Nanobody variants against the rice Os11g0668650 protein

Target, Os11g0668650 protein from Oryza sativa subsp. japonica: MASDDYRLQFTSNLESPLFTGCQIKLEVRMINSDGNVIKSGPLSSAKIELLVLRDDFACDVVGNCTTEQLDEKEVKTRDGHISVLKGVVARRLVEGTCSFPGIQFREGSLRRTFTIAARVNRNEATGGHRVQEAFMGPVVVQTNRNKRKFFEKFYDY

Starting nanobody binder, numbered sequentially along the chain: QVQLQESGGGLVQPGGSLTLSCAASGYTSDIYVMGWFRQAPGKENEGVAAIQVARGTTTYADSVKGRFTISRDNAKDTVYLRMNSLKPEDTAIYYCASDVRNEELGLIIDYWGQGTQVTVSS

Every structure and effect reported here comes from computational prediction, and none is measured.

Variant 1. The starting design is the baseline, and three replacements go into the binder's CDR3: Asp99 to Tyr, Arg101 to Leu and Leu107 to Phe. Asp99 forms salt bridges with target Lys147 and Arg148, lies against Phe151 and hydrogen bonds to Tyr155. Arg101 grazes target Tyr155, and Leu107 rests on target Arg111. Against the baseline, this variant loses heavily on predicted affinity. No reliable bound arrangement emerges, so there are no new contacts to read. Removing an acid from beside two basic residues is a plausible cause, but the three effects cannot be separated.

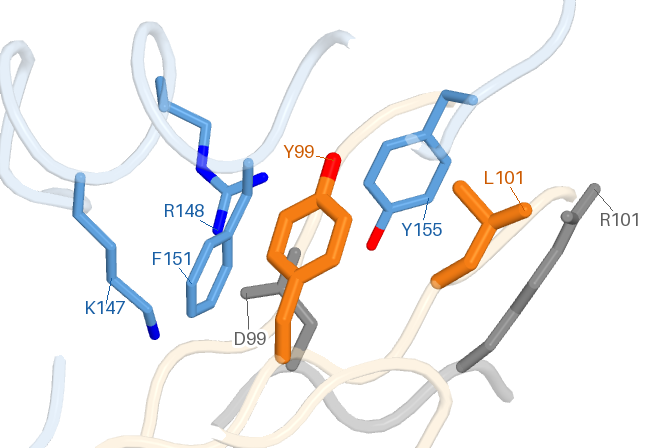
Asp99 to Tyr and Arg101 to Leu, overlaid on the earlier pose, with old side chains in gray, new ones in orange and target Lys147, Arg148, Phe151 and Tyr155 in blue. Throughout, dashed lines are the polar contacts of just the one model drawn; the text counts only contacts that most of the models share.

Variant 2. The binder takes Tyr32 to Ile in CDR1, with Leu105 to Ile and Asp110 to Lys in CDR3. Tyr32 lies against target Phe154 and Tyr155 and hydrogen bonds to the Phe154 backbone. Leu105 only brushes target Arg111. Asp110 hydrogen bonds to target Thr20, touches Thr143 and pairs with Lys147. Predicted affinity falls far below the baseline, and the complex cannot be placed with confidence. Lys110 would put a positive charge beside target Lys147, though losing the Tyr32 ring or reshaping position 105 may also contribute.

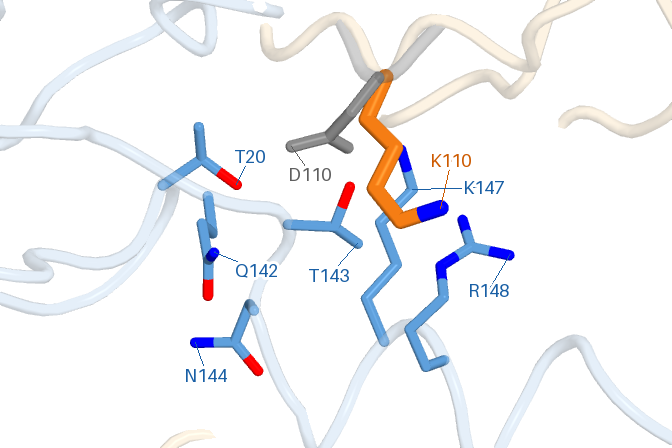
Asp110 to Lys, overlaid on the earlier pose, near target Thr20, Thr143, Lys147 and Arg148.

Variant 3. The only replacement is Leu105 to Gln, at a CDR3 position that makes glancing contact with target Arg111. Once it is introduced, the predicted interaction weakens. The variant has no dependable pose, and so faint an original contact does not explain the loss. Leucine may help shape the binder's loop in a way that polar glutamine does not.

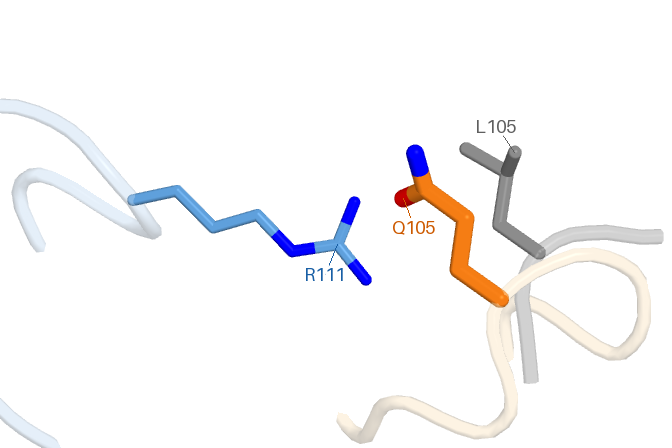
Leu105 to Gln, overlaid on the earlier pose, with target Arg111.

Variant 4. Val33 to Ile in CDR1 comes with Asn102 to Asp and Ile109 to Tyr in CDR3. Val33 sits against Phe151 and Phe154 on a target helix, Asn102 has no consistent partner, and Ile109 just reaches target Leu110. The set is likely beneficial for binding, as predicted against the baseline, and it becomes the new baseline. Ile33 keeps both phenylalanines and adds target Tyr155. Asp102 forms a salt bridge with target Arg78, while Tyr109 hydrogen bonds to the Arg78 backbone and lies against target Glu107.

The pose also shifts. Binder Asp30 now pairs with target Arg78, binder Glu103 pairs with target Arg111, and binder Arg101 meets target Leu110. The binder gives up the hydrogen bond from Gln52 to target Phe154, the contact of Ala97 with target Lys147 and the salt bridge from Asp99 to target Arg148. The gain probably reflects better engagement of the target's arginine-bearing loops, but this variant cannot assign it to one replacement.

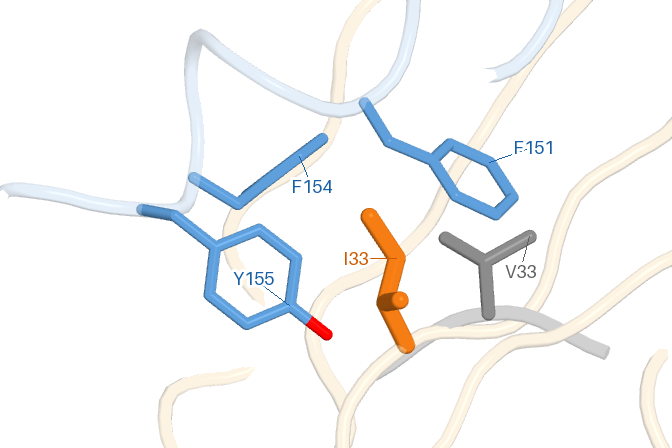
Val33 to Ile beside target Phe151, Phe154 and Tyr155.

Variant 5. The binder takes Ile33 to Val, Asp102 to Tyr and Tyr109 to Ile. In the baseline, Ile33 touches target Phe151, Phe154 and Tyr155, Asp102 pairs with target Arg78, and Tyr109 contacts the Arg78 backbone and target Glu107. When these replacements are applied, binding is expected to weaken sharply. No trustworthy pose is found. Two positions return to their starting residues and the third loses its charge, so the loss may come from removing several supports of the shifted pose at once.

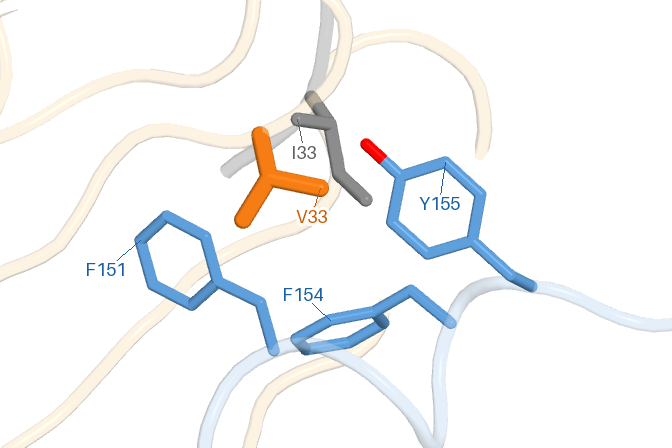
Ile33 to Val beside target Phe151, Phe154 and Tyr155.

Variant 6. Asp110 to Lys is made alone. This CDR3 aspartate hydrogen bonds to target Thr20, lies against Thr20 and Thr143, and forms a salt bridge with Lys147. Were the binder to take on this replacement, the predicted result would be a large loss of binding. The bound arrangement becomes uncertain. Charge reversal likely turns attraction to target Lys147 into repulsion, which could also account for variant 2.

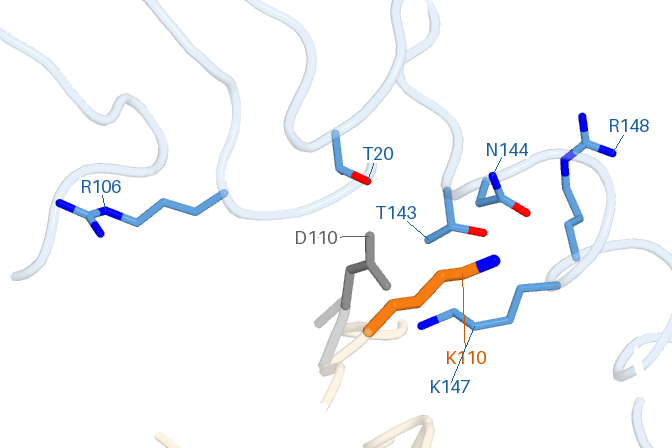
Asp110 to Lys, overlaid on the earlier pose, among target Thr20, Arg106, Thr143, Lys147 and Arg148.

Variant 7. Asp110 to Arg replaces the same binder residue, the partner of target Thr20, Thr143 and Lys147. Against the baseline, the variant loses by a wide margin on computed affinity. Again no credible pose results. Arginine offers more hydrogen bond donors than lysine, but both are long and positive, and this site appears to favor a short acid.

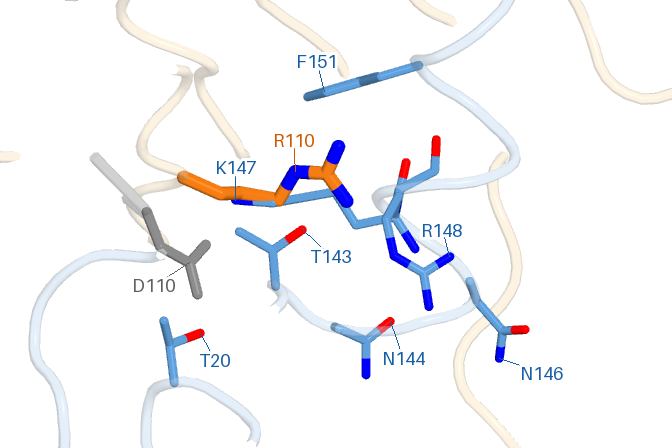
Asp110 to Arg, overlaid on the earlier pose, among target Thr20, Thr143, Asn146, Lys147 and Arg148.

Variant 8. Gln52 to Asn shortens a CDR2 side chain that rests on target Phe154. Predicted affinity roughly matches the baseline, which is kept. Asn52 still touches Phe154, and binder Glu103 picks up a contact with target Leu110. Since Gln52 already lost its hydrogen bond in the pose shift, either amide seems able to supply the remaining contact.

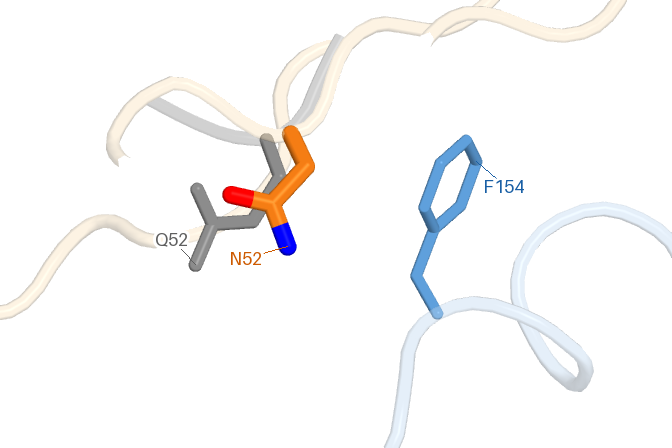
Gln52 to Asn beside target Phe154.

Variant 9. Leu105 to Gln is made in the current baseline, where this CDR3 leucine lies against target Arg78. Once it is introduced, the modelled interaction weakens greatly. The variant yields no reliable pose. Leucine can cover the hydrocarbon part of an arginine side chain, which glutamine would do less well. The same replacement was also unfavorable in variant 3, where that contact was absent, so a role in loop shape remains possible.

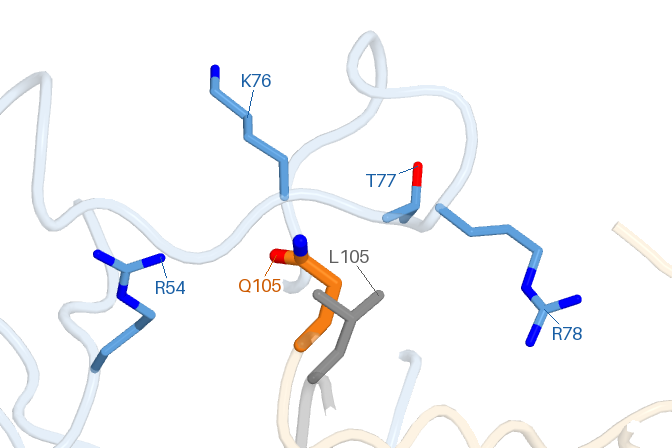
Leu105 to Gln with target Arg54, Lys76, Thr77 and Arg78.

Variant 10. Asp30 to Glu in CDR1 joins Leu105 to Met and Tyr109 to Asn in CDR3. All three baseline residues meet target Arg78: Asp30 by a salt bridge, Leu105 by packing and Tyr109 by a hydrogen bond to its backbone. Tyr109 also touches target Glu107. The combination is predicted to be strongly detrimental to binding, and its placement on the target is unresolved. Glutamate keeps the charge and methionine stays nonpolar, while asparagine gives up both the ring and the reach of tyrosine. That makes position 109 a suspect, although all three could disturb the fit around Arg78.

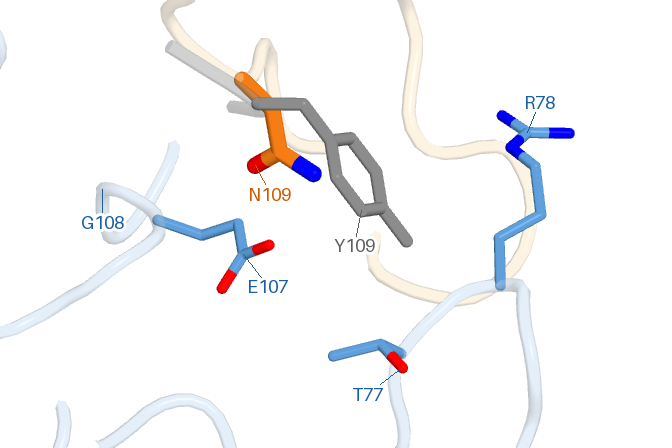
Tyr109 to Asn, overlaid on the earlier pose, with target Thr77, Arg78, Glu107 and Gly108.

Variant 11. The binder takes Tyr32 to Ile, Leu105 to Ile and Tyr109 to Phe. Tyr32 lies on target Tyr155, Leu105 on target Arg78, and Tyr109 contacts the Arg78 backbone and target Glu107. When these are applied, binding is expected to weaken substantially. No well-defined complex is obtained. Position 32 loses its ring, position 105 branches closer to the backbone, and position 109 loses its hydroxyl. Any of these could matter, so the hydroxyl's own value is not established.

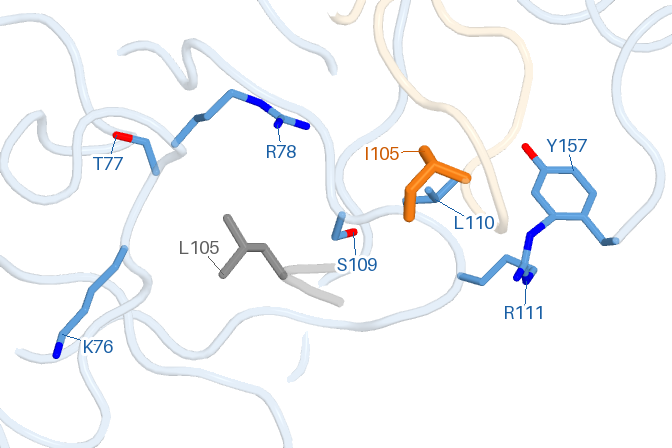
Leu105 to Ile, overlaid on the earlier pose, near target Lys76, Thr77, Arg78, Leu110 and Arg111.

Variant 12. Leu107 to Ile changes a CDR3 residue that rests on target Phe114. With this replacement the predicted result is an improvement in binding, and the variant becomes the baseline. Ile107 lies against target Val75 and Glu107 instead. Elsewhere, binder Glu103 gains contact with target Leu110, and new hydrogen bonds involving backbone link binder Glu104 to target Arg112 and binder Asp110 to target Glu107. The two side chains are equal in size and both nonpolar, so the different branching probably seats CDR3 more closely along the target loop.

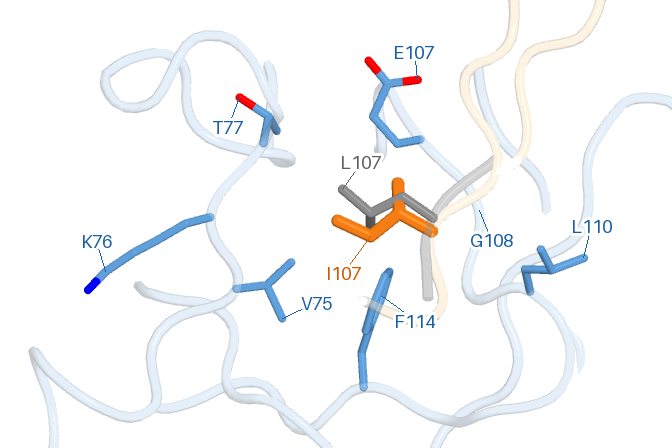
Leu107 to Ile among target Val75, Glu107, Leu110 and Phe114.

Variant 13. Tyr27 to Trp enlarges a CDR1 aromatic residue that lies against target Arg78. Against the baseline, the variant wins on predicted affinity and is carried forward as the new baseline. Trp27 makes no persistent contact with the target, so the contacts do not explain the gain. An indirect effect on the shape of CDR1 is possible.

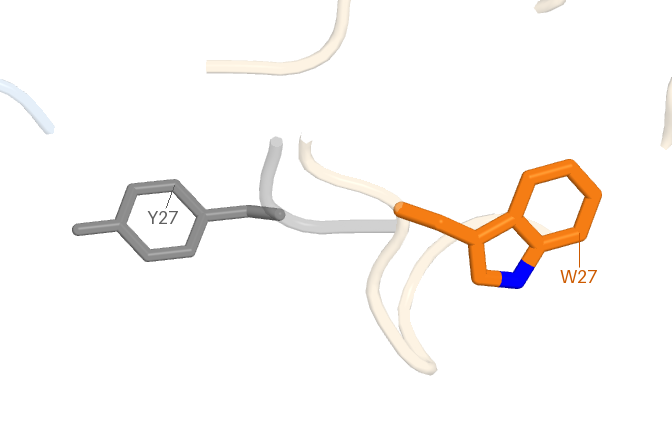
Tyr27 to Trp, with the old binder overlaid on the new pose and no target residue near enough to draw.

Variant 14. Arg101 to Val replaces a CDR3 residue that touches target Leu110 and Tyr155 and sits near the like charge of target Arg111. Predicted affinity decreases relative to the baseline. Val101 keeps Leu110 but no longer reaches Tyr155. Binder Thr59 gains a hydrogen bond to target Lys153, and binder Asp99 gains one to target Thr143. However, the binder loses the hydrogen bond from Glu44 to target Asn146, the contact of Thr57 with target Phe154, and the backbone pairing of Gly106 with target Leu110. Arginine's ability to span two target residues seems to outweigh any repulsion.

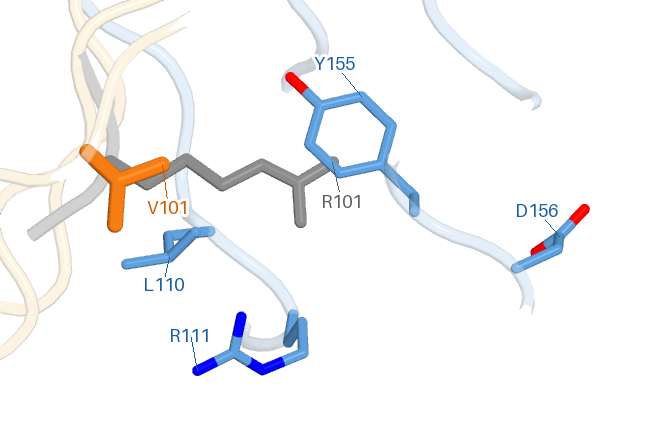
Arg101 to Val with target Leu110, Arg111, Tyr155 and Asp156.

Variant 15. Ile108 to Thr alters a CDR3 residue that pairs backbone to backbone with target Gly108 and packs against Gly108, Leu110 and Thr143. Once it is introduced, the computed interaction weakens markedly. Thr108 keeps the backbone hydrogen bond and the Thr143 contact but loses the packing on Gly108 and Leu110. New contacts from binder Thr59 to target Lys153 and from binder Asp99 to target Tyr155 do not compensate. Threonine branches like isoleucine but is smaller and polar, so nonpolar bulk is probably what this site needs.

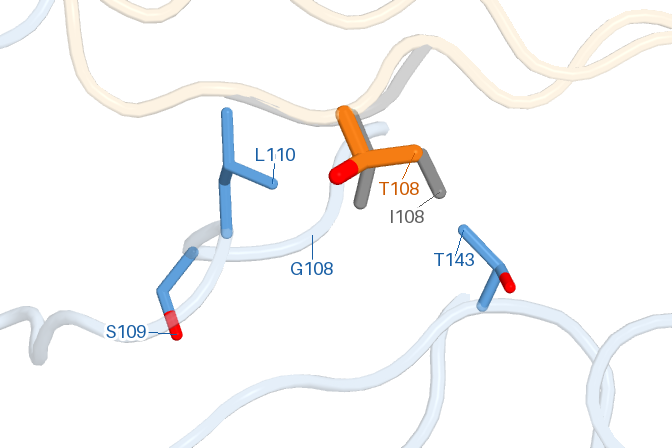
Ile108 to Thr with target Gly108, Ser109, Leu110 and Thr143.

Variant 16. Tyr32 to Leu is made alone, at the CDR1 position that rests on target Tyr155. It is predicted to be highly detrimental to binding, and no convincing pose remains. Both variants carrying Ile32 also fared poorly, though with other replacements present. A flat aromatic ring likely suits target Tyr155, or supports the binder's own loops, better than a branched aliphatic chain.

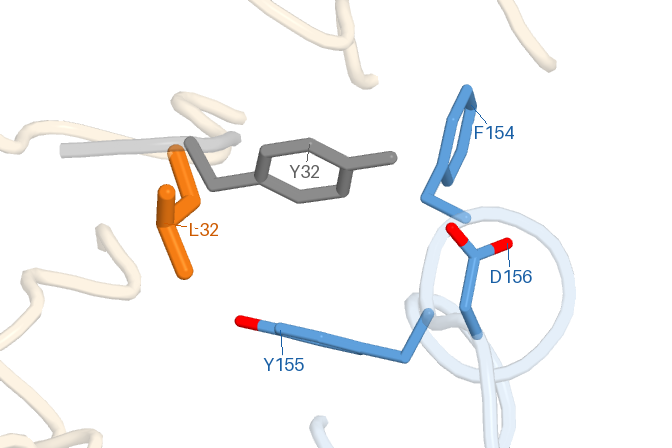
Tyr32 to Leu, overlaid on the earlier pose, with target Phe154, Tyr155 and Asp156.

Variant 17. Tyr109 to Ile restores the starting residue in CDR3. In the baseline, Tyr109 lies against target Thr77, Arg78 and Glu107 and hydrogen bonds to the Arg78 backbone. When the replacement is applied, binding is expected to weaken greatly. Ile109 retains only packing on Arg78. The salt bridges from binder Asp30 to target Arg78 and from binder Glu103 to target Arg111 disappear, as does the contact of binder Arg101 with target Tyr155. Binder Thr59 gains target Lys153 and binder Asp99 pairs with target Lys147, without making up the loss. Tyr109 thus appears to hold the shifted pose together, suggesting that it contributed to the gain in variant 4.

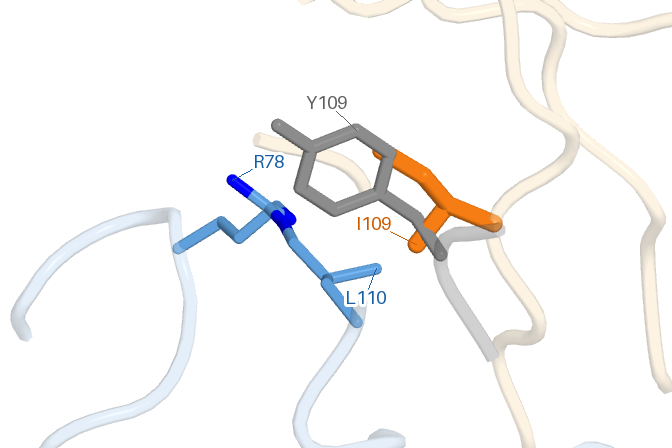
Tyr109 to Ile, with the old binder overlaid on the new pose, beside target Arg78 and Leu110.

The best design overall is variant 13, carrying Tyr27 to Trp, Val33 to Ile, Asn102 to Asp, Leu107 to Ile and Ile109 to Tyr. Its predicted binding is far better than that of the starting design, and its interface is modelled with confidence.

Final binder: QVQLQESGGGLVQPGGSLTLSCAASGWTSDIYIMGWFRQAPGKENEGVAAIQVARGTTTYADSVKGRFTISRDNAKDTVYLRMNSLKPEDTAIYYCASDVRDEELGIIYDYWGQGTQVTVSS

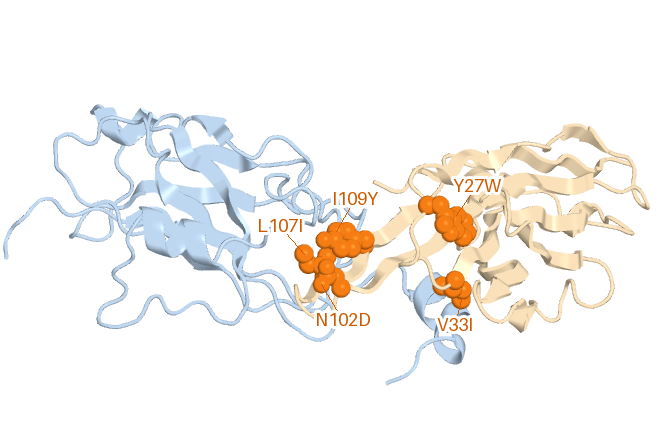
The whole final complex, with the target in pale blue, the binder in pale orange and side chains that differ from the start as orange spheres.

The predictions favor a binder that covers the target's aromatic patch and fits closely along the neighboring loops. Target Phe150, Phe151, Phe154 and Tyr155 are met by binder Tyr32, Ile33, Phe37, Ala50 and Thr59. Position 32 appears to need its ring, while position 52 accepts glutamine or asparagine. In CDR3, isoleucine is favored at 107, against target Val75 and Glu107, and at 108, against target Leu110 and Thr143. Tyrosine is favored at 109, where it reaches the target's Arg78 backbone. Leucine at 105 and the long arginine at 101 are worth keeping, and tryptophan at 27 is preferred for reasons the contacts do not reveal.

Acidic binder residues complement the target's positive charges: Asp110 at Lys147, Asp30 at Arg78 and Glu103 at Arg111. Only Asp110 is tested alone, and the Asp102 salt bridge of variant 4 is not among the final contacts. The predictions argue against a positive charge at binder position 110, a polar residue at 105 or 108, a short side chain at 101, and an aliphatic residue in place of Tyr32 or Tyr109.